# Designing a minibinder against a DUF4442 protein

The target was a bacterial DUF4442 domain-containing protein.

Target sequence: MKVHLMPEHRNKNDIQRRWDALNKIPFGKRIFDLMIKLYIPYTGSMSAHVQELRPGYAKVCLRDRRKVRNHLNSVHAVALANLAEYTGNLALVCGMPEDARFIVKNISIDYLKKARGTLTGECQAPIVSNNQKQEFSVYVTIKDSEGDVVVNGKLLTLIGPIKTDSR

Starting binder: DDFDDEDVDELVEDFDSKSPVEQVIATLKIMISFLKSMRKQLAAMADDFDDEEDEGYQQTRFRKRKINIALRVLKPALAVLQAIANN

A model of the two together, with the target as the first chain:
């Protein structure tokens, strides 16, 4: 019996490929920010900026640019939850096969510190190797500029196949 | 008819050596290619829902519509720049 020594072809996720290409041109990360929100919805009122993206990993910055917010210099709890979901979804989607999709069923957020200034969401999500129905807990941390954790988030995420033509 | 996709890796090859007009053309092609890829994936996801009243189905259809609007802006802009570059 012959031993099969062919290396497995590893297809780079299309979103990751687009991120890598955009990073070779001026303003590529900002172009990515504009485009990716049409695929992975971000409903926060402040612009999220993707800083790092690798399979299963995302780092997203949220700048506190709302100088016209009255005397309250804290980022709203809804904006923090939106950042956590966005960061986790980005990390997961770049580590998924092209024939898989995901749905977030539940979001749990622990608010640990008042959030002020520039905030950074960071996520290391599981790498999804197939499209079979499965469930993951995706954990996201949000830190302030002092390095303190302001949010711990958990996304209960269901993975499944993109339906192929069965008829 | 739709814009033909070019390899994104070819579009970024030697990007800094391109003229300013060609850099903008390459950038628009990269953006259009990305939008088309996302639209294709969203279309495949929409076909997976059993119920068109599902919020996920409606959200997927809404995002596809927004991509189509963006393409209707970017494709004519590309065509104008290509015409300028060929003169």
């Amino acid at each position: 019996m012959k031993v099969h020594l062919m290396p497995e072809h590893r297809n780079k996720n299309d979103i990751q490929r687009r991120w890598d290409a955009l990073n070779k041109i001026p303003f590529g990360k900002r172009i990515f920010d504009l485009m990716i929100k049409l695929y992975i919805p971000y409903t926060g009122s402040m612009s999220a900026h993707v800083q790092e993206l690798r399979p299963g990993y995302a780092k997203v910055c949220l700048r506190d640019r709302r100088k016209v917010r009255n005397h309250l210099n804290s980022v709203h709890a809804v904006a923090l939850a939106n950042l956590a979901e966005y960061t986790g979804n980005l990390a997961l989607v770049c580590g998924m096969p092209e024939d898989a999709r995901f749905i977030v069923k539940n979001i749990s957020i622990d608010y640990l510190k008042k959030a002020r200034g520039t905030l950074t969401g960071e996520c290391q999500a599981p790498i999804v190797s197939n499209n079979q129905k499965q469930e993951f807990s995706v954990y996201v941390t949000i830190k302030d500029s002092e390095g303190d954790v302001v949010v711990n988030g958990k996304l209960l995420t269901l993975i499944g196949p993109i339906k192929t033509d069965s008829r | 008819d739709d814009f033909d996709d070019e390899d994104v890796d070819e579009l970024v090859e030697d990007f800094d050596s391109k003229s300013p007009v060609e850099q903008v053309i390459a950038t628009l092609k990269i953006m259009i290619s990305f939008l088309k890829s996302m639209r294709k994936q969203l279309a495949a996801m929409a076909d997976d829902f059993d119920d068109e009243e599902d919020e996920g189905y409606q959200q997927t259809r809404f995002r596809k519509r927004k991509i189509n609007i963006a393409l209707r802006v970017l494709k004519p802009a590309l065509a104008v720049l290509q015409a300028i570059a060929n003169n």

All structures and outcomes here were predicted, not measured, and real binding may differ.

## 1. Thr27→Val, Ala44→Arg, Asp47→Thr, Asp48→Arg

These mutations gave a predicted interface far worse than that of the parent, the starting binder. Asp48 had formed a salt bridge with target Arg101 and contacted target Ile162 and Lys163. Arg48 only grazed Arg101, perhaps repelled by like charge. Binder positions 27 and 30 also loosened on target Ile25, while Arg44 settled against target Ile162.

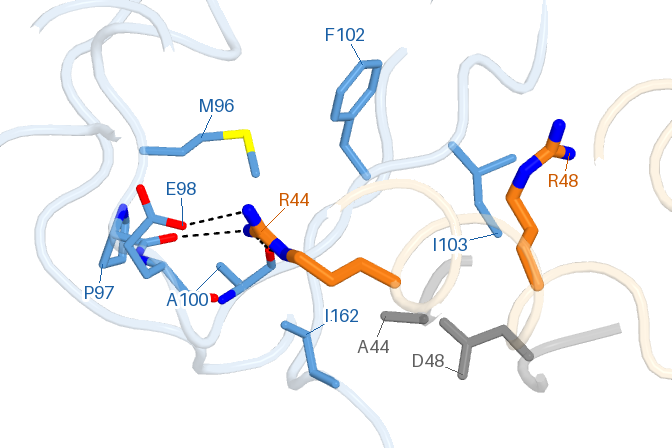
Asp48→Arg and Ala44→Arg near target Glu98, Phe102 and Ile162, with the old binder laid onto the new pose, old side chains gray, new ones orange and target residues blue. Dashes in these pictures mark polar contacts in a single prediction; only those that persist from model to model count as bonds in the text.

## 2. Phe3→Leu, Leu42→Ala, Ala44→Leu, Asp48→Gln

With these mutations, predicted binding was maintained, and the parent stayed. Gln48 gave up the salt bridge but kept its hold on target Ile162 and Lys163. Binder positions 42 and 45 lost target Tyr39, while binder Arg63 gained packing there, possibly compensating.

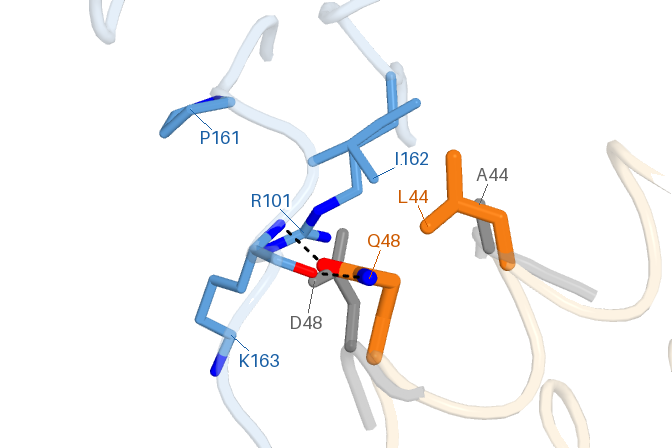
Asp48→Gln and Ala44→Leu beside target Arg101, Ile162 and Lys163.

## 3. Met38→Leu, Ala70→Val

The modelled interface was about as stable as before, and neither mutation was kept. In the binder's second helix, Leu38 traded target Met35 for Ile15 and retained Tyr39, apparently an even hydrophobic exchange. Val70 merely brushed target Leu38.

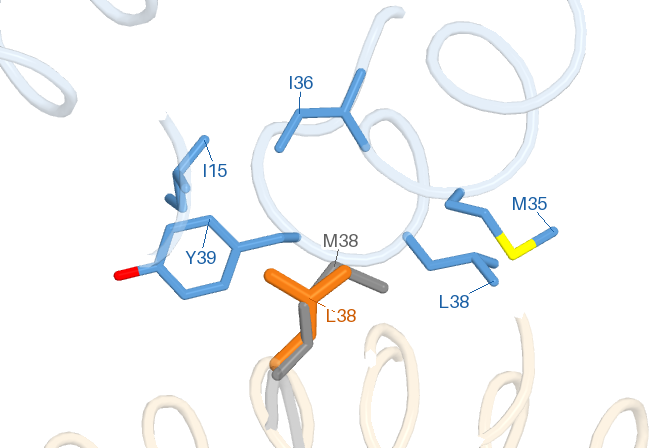
Met38→Leu among target Ile15, Met35 and Tyr39.

## 4. Phe15→Ile, Arg63→Leu

This pair was predicted to be far worse than the parent, with no reliable placement on the target. Phe15, in a binder loop, had covered target Ile25 and Pro26, which a smaller side chain may do poorly. Arg63, in the third helix, had touched target Pro41 and hydrogen-bonded to the backbone of target Tyr39, a bond leucine's side chain cannot make.

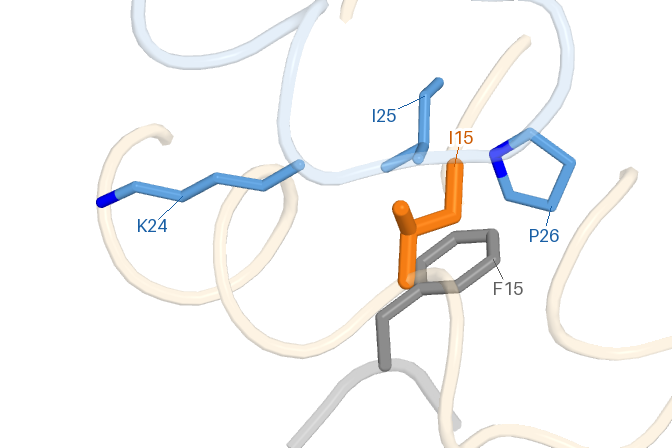
Phe15→Ile laid onto the parent's pose near target Ile25 and Pro26.

## 5. Phe15→Leu, Ser33→Pro, Leu35→Met, Asp48→Asn

Expected binding fell sharply, and the complex became uncertain. The binder again lost the Phe15 ring, along with Ser33's hydrogen bond to target Arg18 and Asp48's charge. Proline probably also disturbed the second helix, though no single cause could be separated.

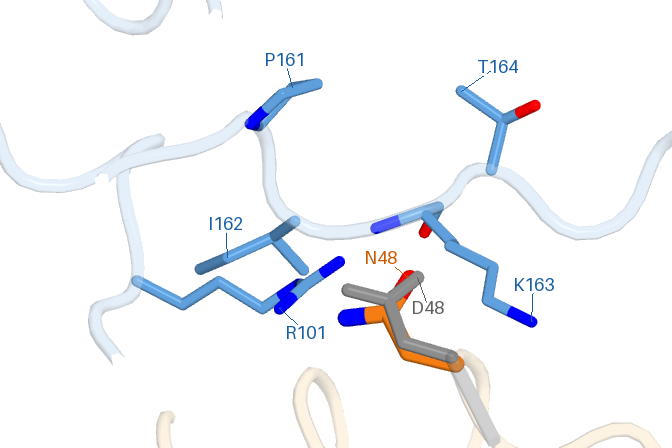
Asp48→Asn near target Arg101, Ile162 and Lys163.

## 6. Leu28→Val, Ile30→Leu, Ser33→Asp, Asp48→Gln

The modelled interface was much less stable, with no convincing pose. Aspartate might seem a natural partner for target Arg18, but the small Ser33 may have fitted better beside it. Leu28 had no regular target contact, so any effect there was probably indirect.

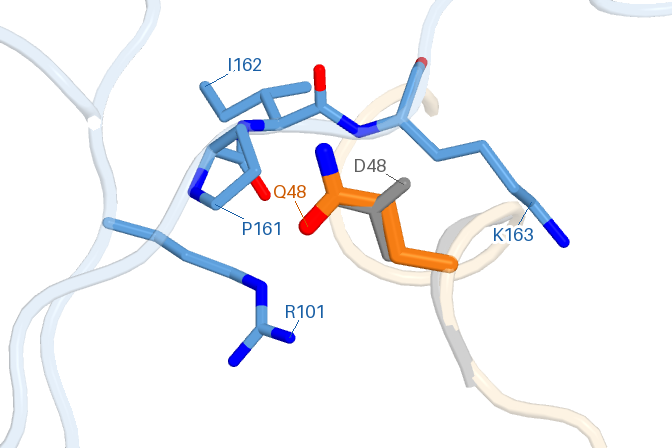
Asp48→Gln laid onto the parent's pose near target Arg101, Ile162 and Lys163.

## 7. Val8→Ile, Arg63→Ser

The predicted interface was roughly equal to the parent's, which was retained. In the first helix, Ile8 kept target Ala21 and also reached Arg18. Ser63 lost target Pro41 but preserved the backbone hydrogen bond to Tyr39 and packed against that residue, as binder Met45 let go of it. A long, charged side chain therefore seemed dispensable here.

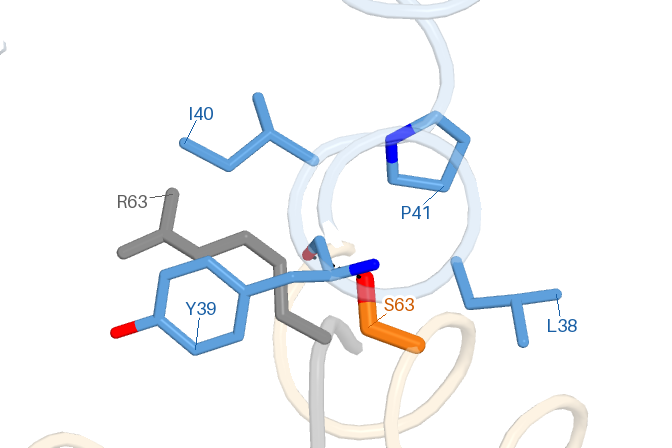
Arg63→Ser beside target Tyr39 and Pro41.

## 8. Asp1→Gly, Asp48→Gln

Predicted binding improved, and this design became the parent. Gln48 lay against target Arg101, Ile162 and Lys163, without aspartate's salt bridge or backbone hydrogen bond. Position 1 had no steady contact before or after. The contacts did not readily explain the gain, and Gln48 had brought no net benefit alongside other mutations in designs 2 and 6.

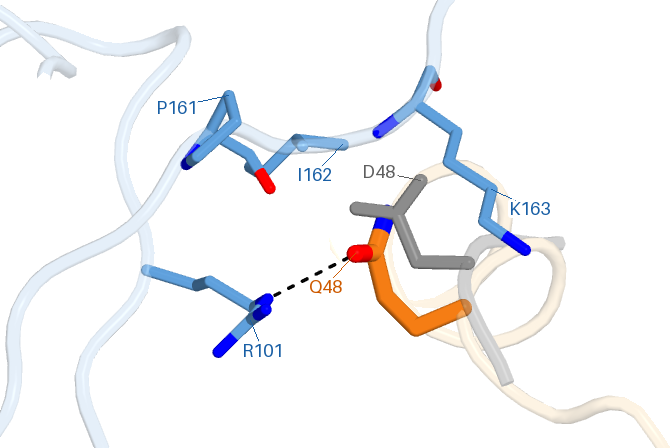
Asp48→Gln against target Arg101, Ile162 and Lys163.

## 9. Val12→Ile, Ile30→Met, Gln41→His, Arg63→Lys

The interface was predicted to be far less stable, and the binder could not be placed with confidence. All four positions had touched the target: Val12 at Ala21, Lys24 and Ile25, Ile30 at Leu22 and Ile25, Gln41 at Tyr39, and Arg63 at Pro41. Reshaping two neighbors of target Ile25 together may have spoiled a close fit.

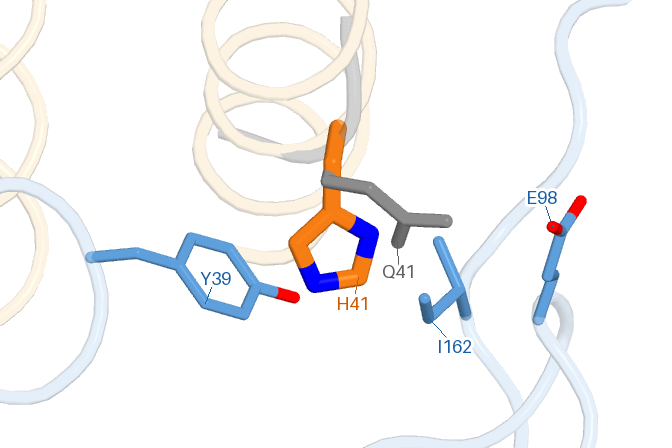
Gln41→His laid onto the parent's pose near target Tyr39, Glu98 and Ile162.

## 10. Ile30→Thr, Met38→Gln, Leu42→Val, Gln48→Lys

Modelled binding was greatly reduced. The binder shifted to a different pose, in which none of these positions held a steady contact. Ile30 had rested on target Leu22 and Ile25, and Met38 on target Met35, Ile36 and Tyr39, largely nonpolar surfaces that probably suited polar replacements poorly. Lys48 also added positive charge at a position that had faced target Arg101.

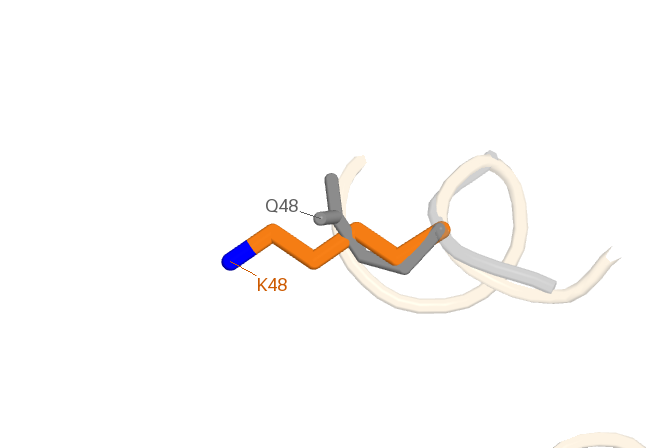
Gln48→Lys with the old binder laid onto the new pose, where no target residue is close enough to draw.

## 11. Asp5→Gln, Phe15→Asp

This design's predicted interface was far worse, with no trustworthy pose. Gln5 could not keep the parent's salt bridge to target Arg18, and Asp15 replaced the ring on target Ile25 and Pro26 with a charge. All three Phe15 replacements had now fared badly, although never alone.

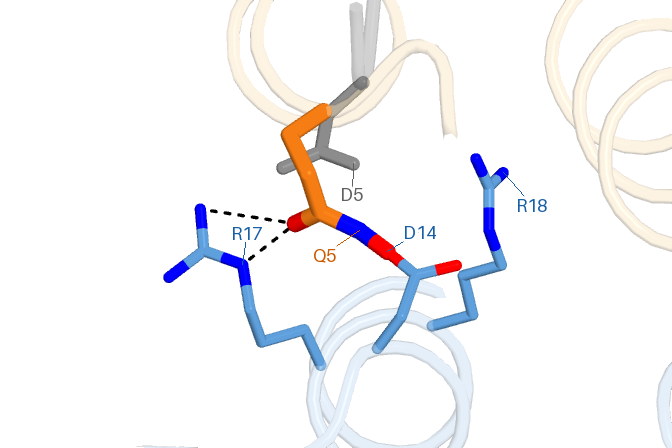
Asp5→Gln near target Asp14, Arg17 and Arg18.

## 12. Ile30→Leu, Leu35→Gly

Predicted binding was reduced. Leu30 preserved the contacts with target Leu22 and Ile25, whereas Gly35 scarcely reached target Met35. Glycine, which also destabilizes helices, was the likelier cause. Elsewhere, binder Gln48 lost its packing on target Lys163, and new contacts from binder Phe34 and Arg63 did not make up the difference.

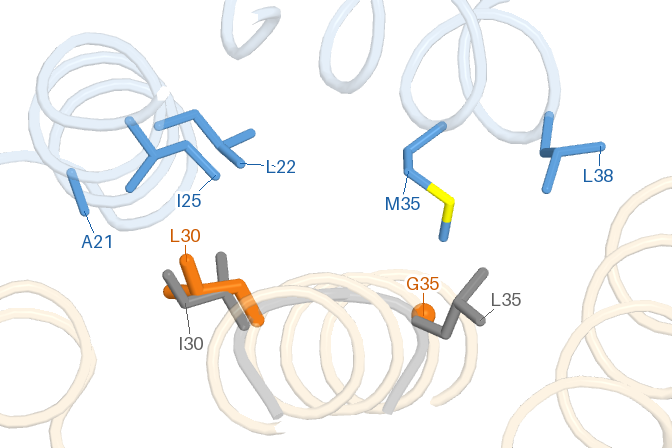
Ile30→Leu and Leu35→Gly facing target Leu22, Ile25 and Met35.

## 13. Leu35→Glu, Met45→Pro

The modelled interface was much less stable, and its arrangement was unresolved. Glu35 put a charge where leucine had met target Met35. Pro45 removed a methionine that had packed against target Tyr39 and probably distorted the second helix. Either could have been enough.

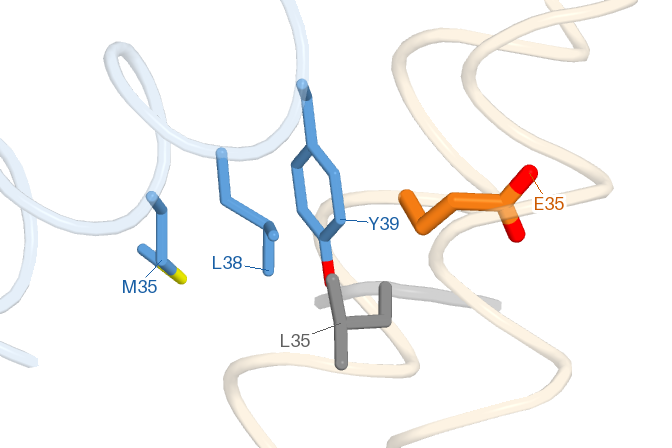
Leu35→Glu near target Met35, Leu38 and Tyr39.

## 14. Val8→Ile, Ser33→Asp, Met38→Leu, Gln41→Lys

These mutations were predicted to be far worse than the parent, leaving no dependable pose. Ile8 and Leu38 had each been tolerated earlier, while Asp33 had also featured in design 6. Suspicion thus fell on replacing Ser33 beside target Arg18, though the effect of Lys41, at a position facing target Tyr39, could not be separated.

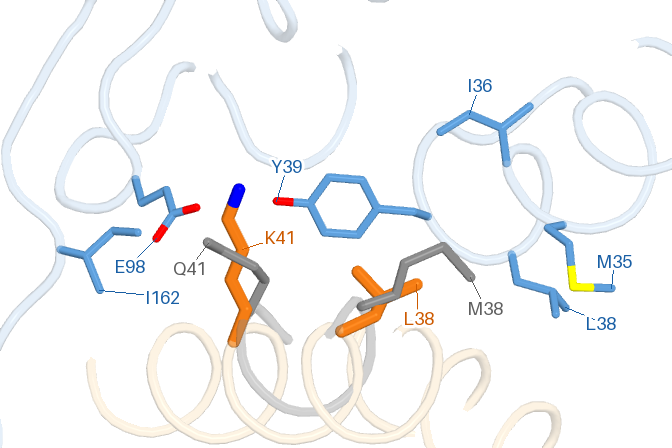
Met38→Leu and Gln41→Lys laid onto the parent's pose near target Met35, Tyr39 and Glu98.

## 15. Asp9→Thr, Lys66→Phe

Expected binding declined. Lys66 had lain along target Leu38, whereas Phe66 met target Pro41 instead. Binder Ile67 also lost target Leu38, and binder Gln48 lost target Ile162 and Lys163. Since position 9 made no steady contact, the rigid ring may have nudged the helices out of place.

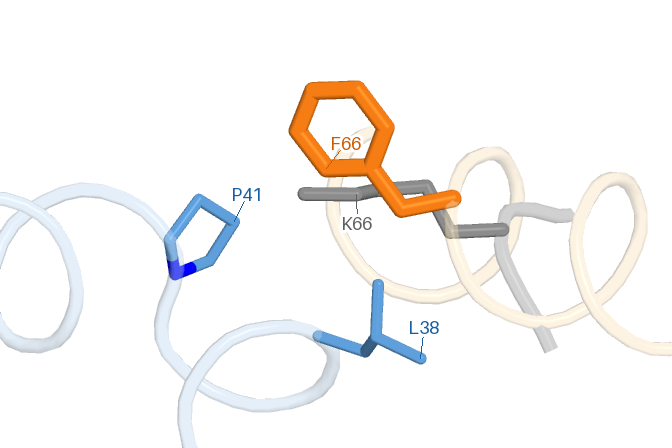
Lys66→Phe near target Leu38 and Pro41.

## 16. Asp2→Glu, Ile30→Leu, Gln41→Lys, Glu55→Pro

The modelled interface was more stable, and all four mutations were kept. Gln41 had packed only on target Tyr39. Lys41 retained that contact, reached target Ile15 and formed salt bridges with target Asp14 and Glu98. Leu30 kept isoleucine's partners, and positions 2 and 55 had no steady contact. Lys41 was the most plausible contributor, but it was never tested alone and had not rescued design 14.

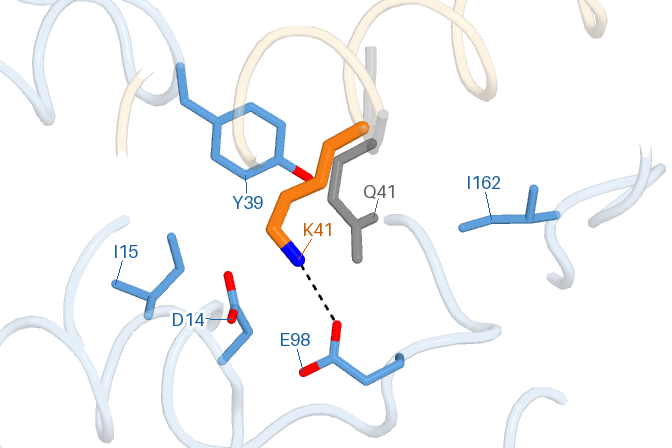
Gln41→Lys among target Asp14, Ile15, Tyr39 and Glu98.

## The final design and the target's preferences

Design 16 was the best overall, with a confidently predicted interface that improved on the start. It carried Asp1→Gly, Asp2→Glu, Ile30→Leu, Gln41→Lys, Asp48→Gln and Glu55→Pro.

Final binder: GEFDDEDVDELVEDFDSKSPVEQVIATLKLMISFLKSMRKKLAAMADQFDDEEDPGYQQTRFRKRKINIALRVLKPALAVLQAIANN

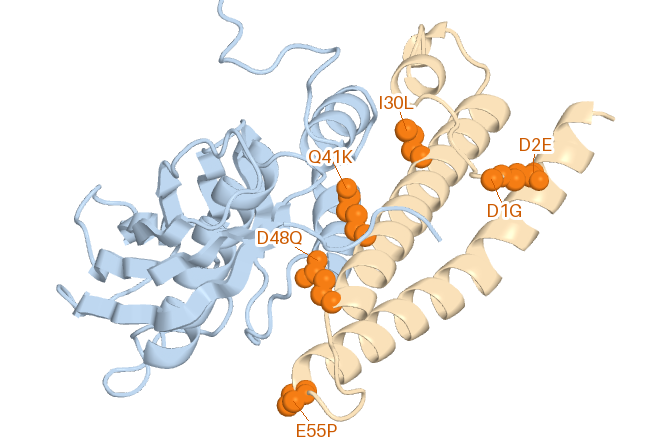
The final complex, with the target pale blue, the binder pale orange and side chains that differ from the start as orange spheres.

The predictions favored a hydrophobic center. Binder Val12, Phe15 and Ile30 or Leu30 surrounded target Ile25. Binder Met31, Phe34, Leu35 and Met38 covered target Met35, with the unmutated Phe34 also reaching target Arg18, Leu22, Phe32 and Ile36. Binder Lys66 and Ile67 lay on target Leu38.

Around that center, they favored small hydroxyl side chains at binder positions 33 and 37 for target Arg18 and Asp14, lysine at 41 between target Asp14 and Glu98, and glutamine or aspartate at 48 beside target Arg101. Binder positions 8, 42 and 63 allowed some change in size.

The changes to avoid, all inferred from combined mutations, were replacing binder Phe15 or Ser33, polar residues at 30, 35 or 38, positive charge at 48, an aromatic ring at 66, and proline or glycine within the second helix.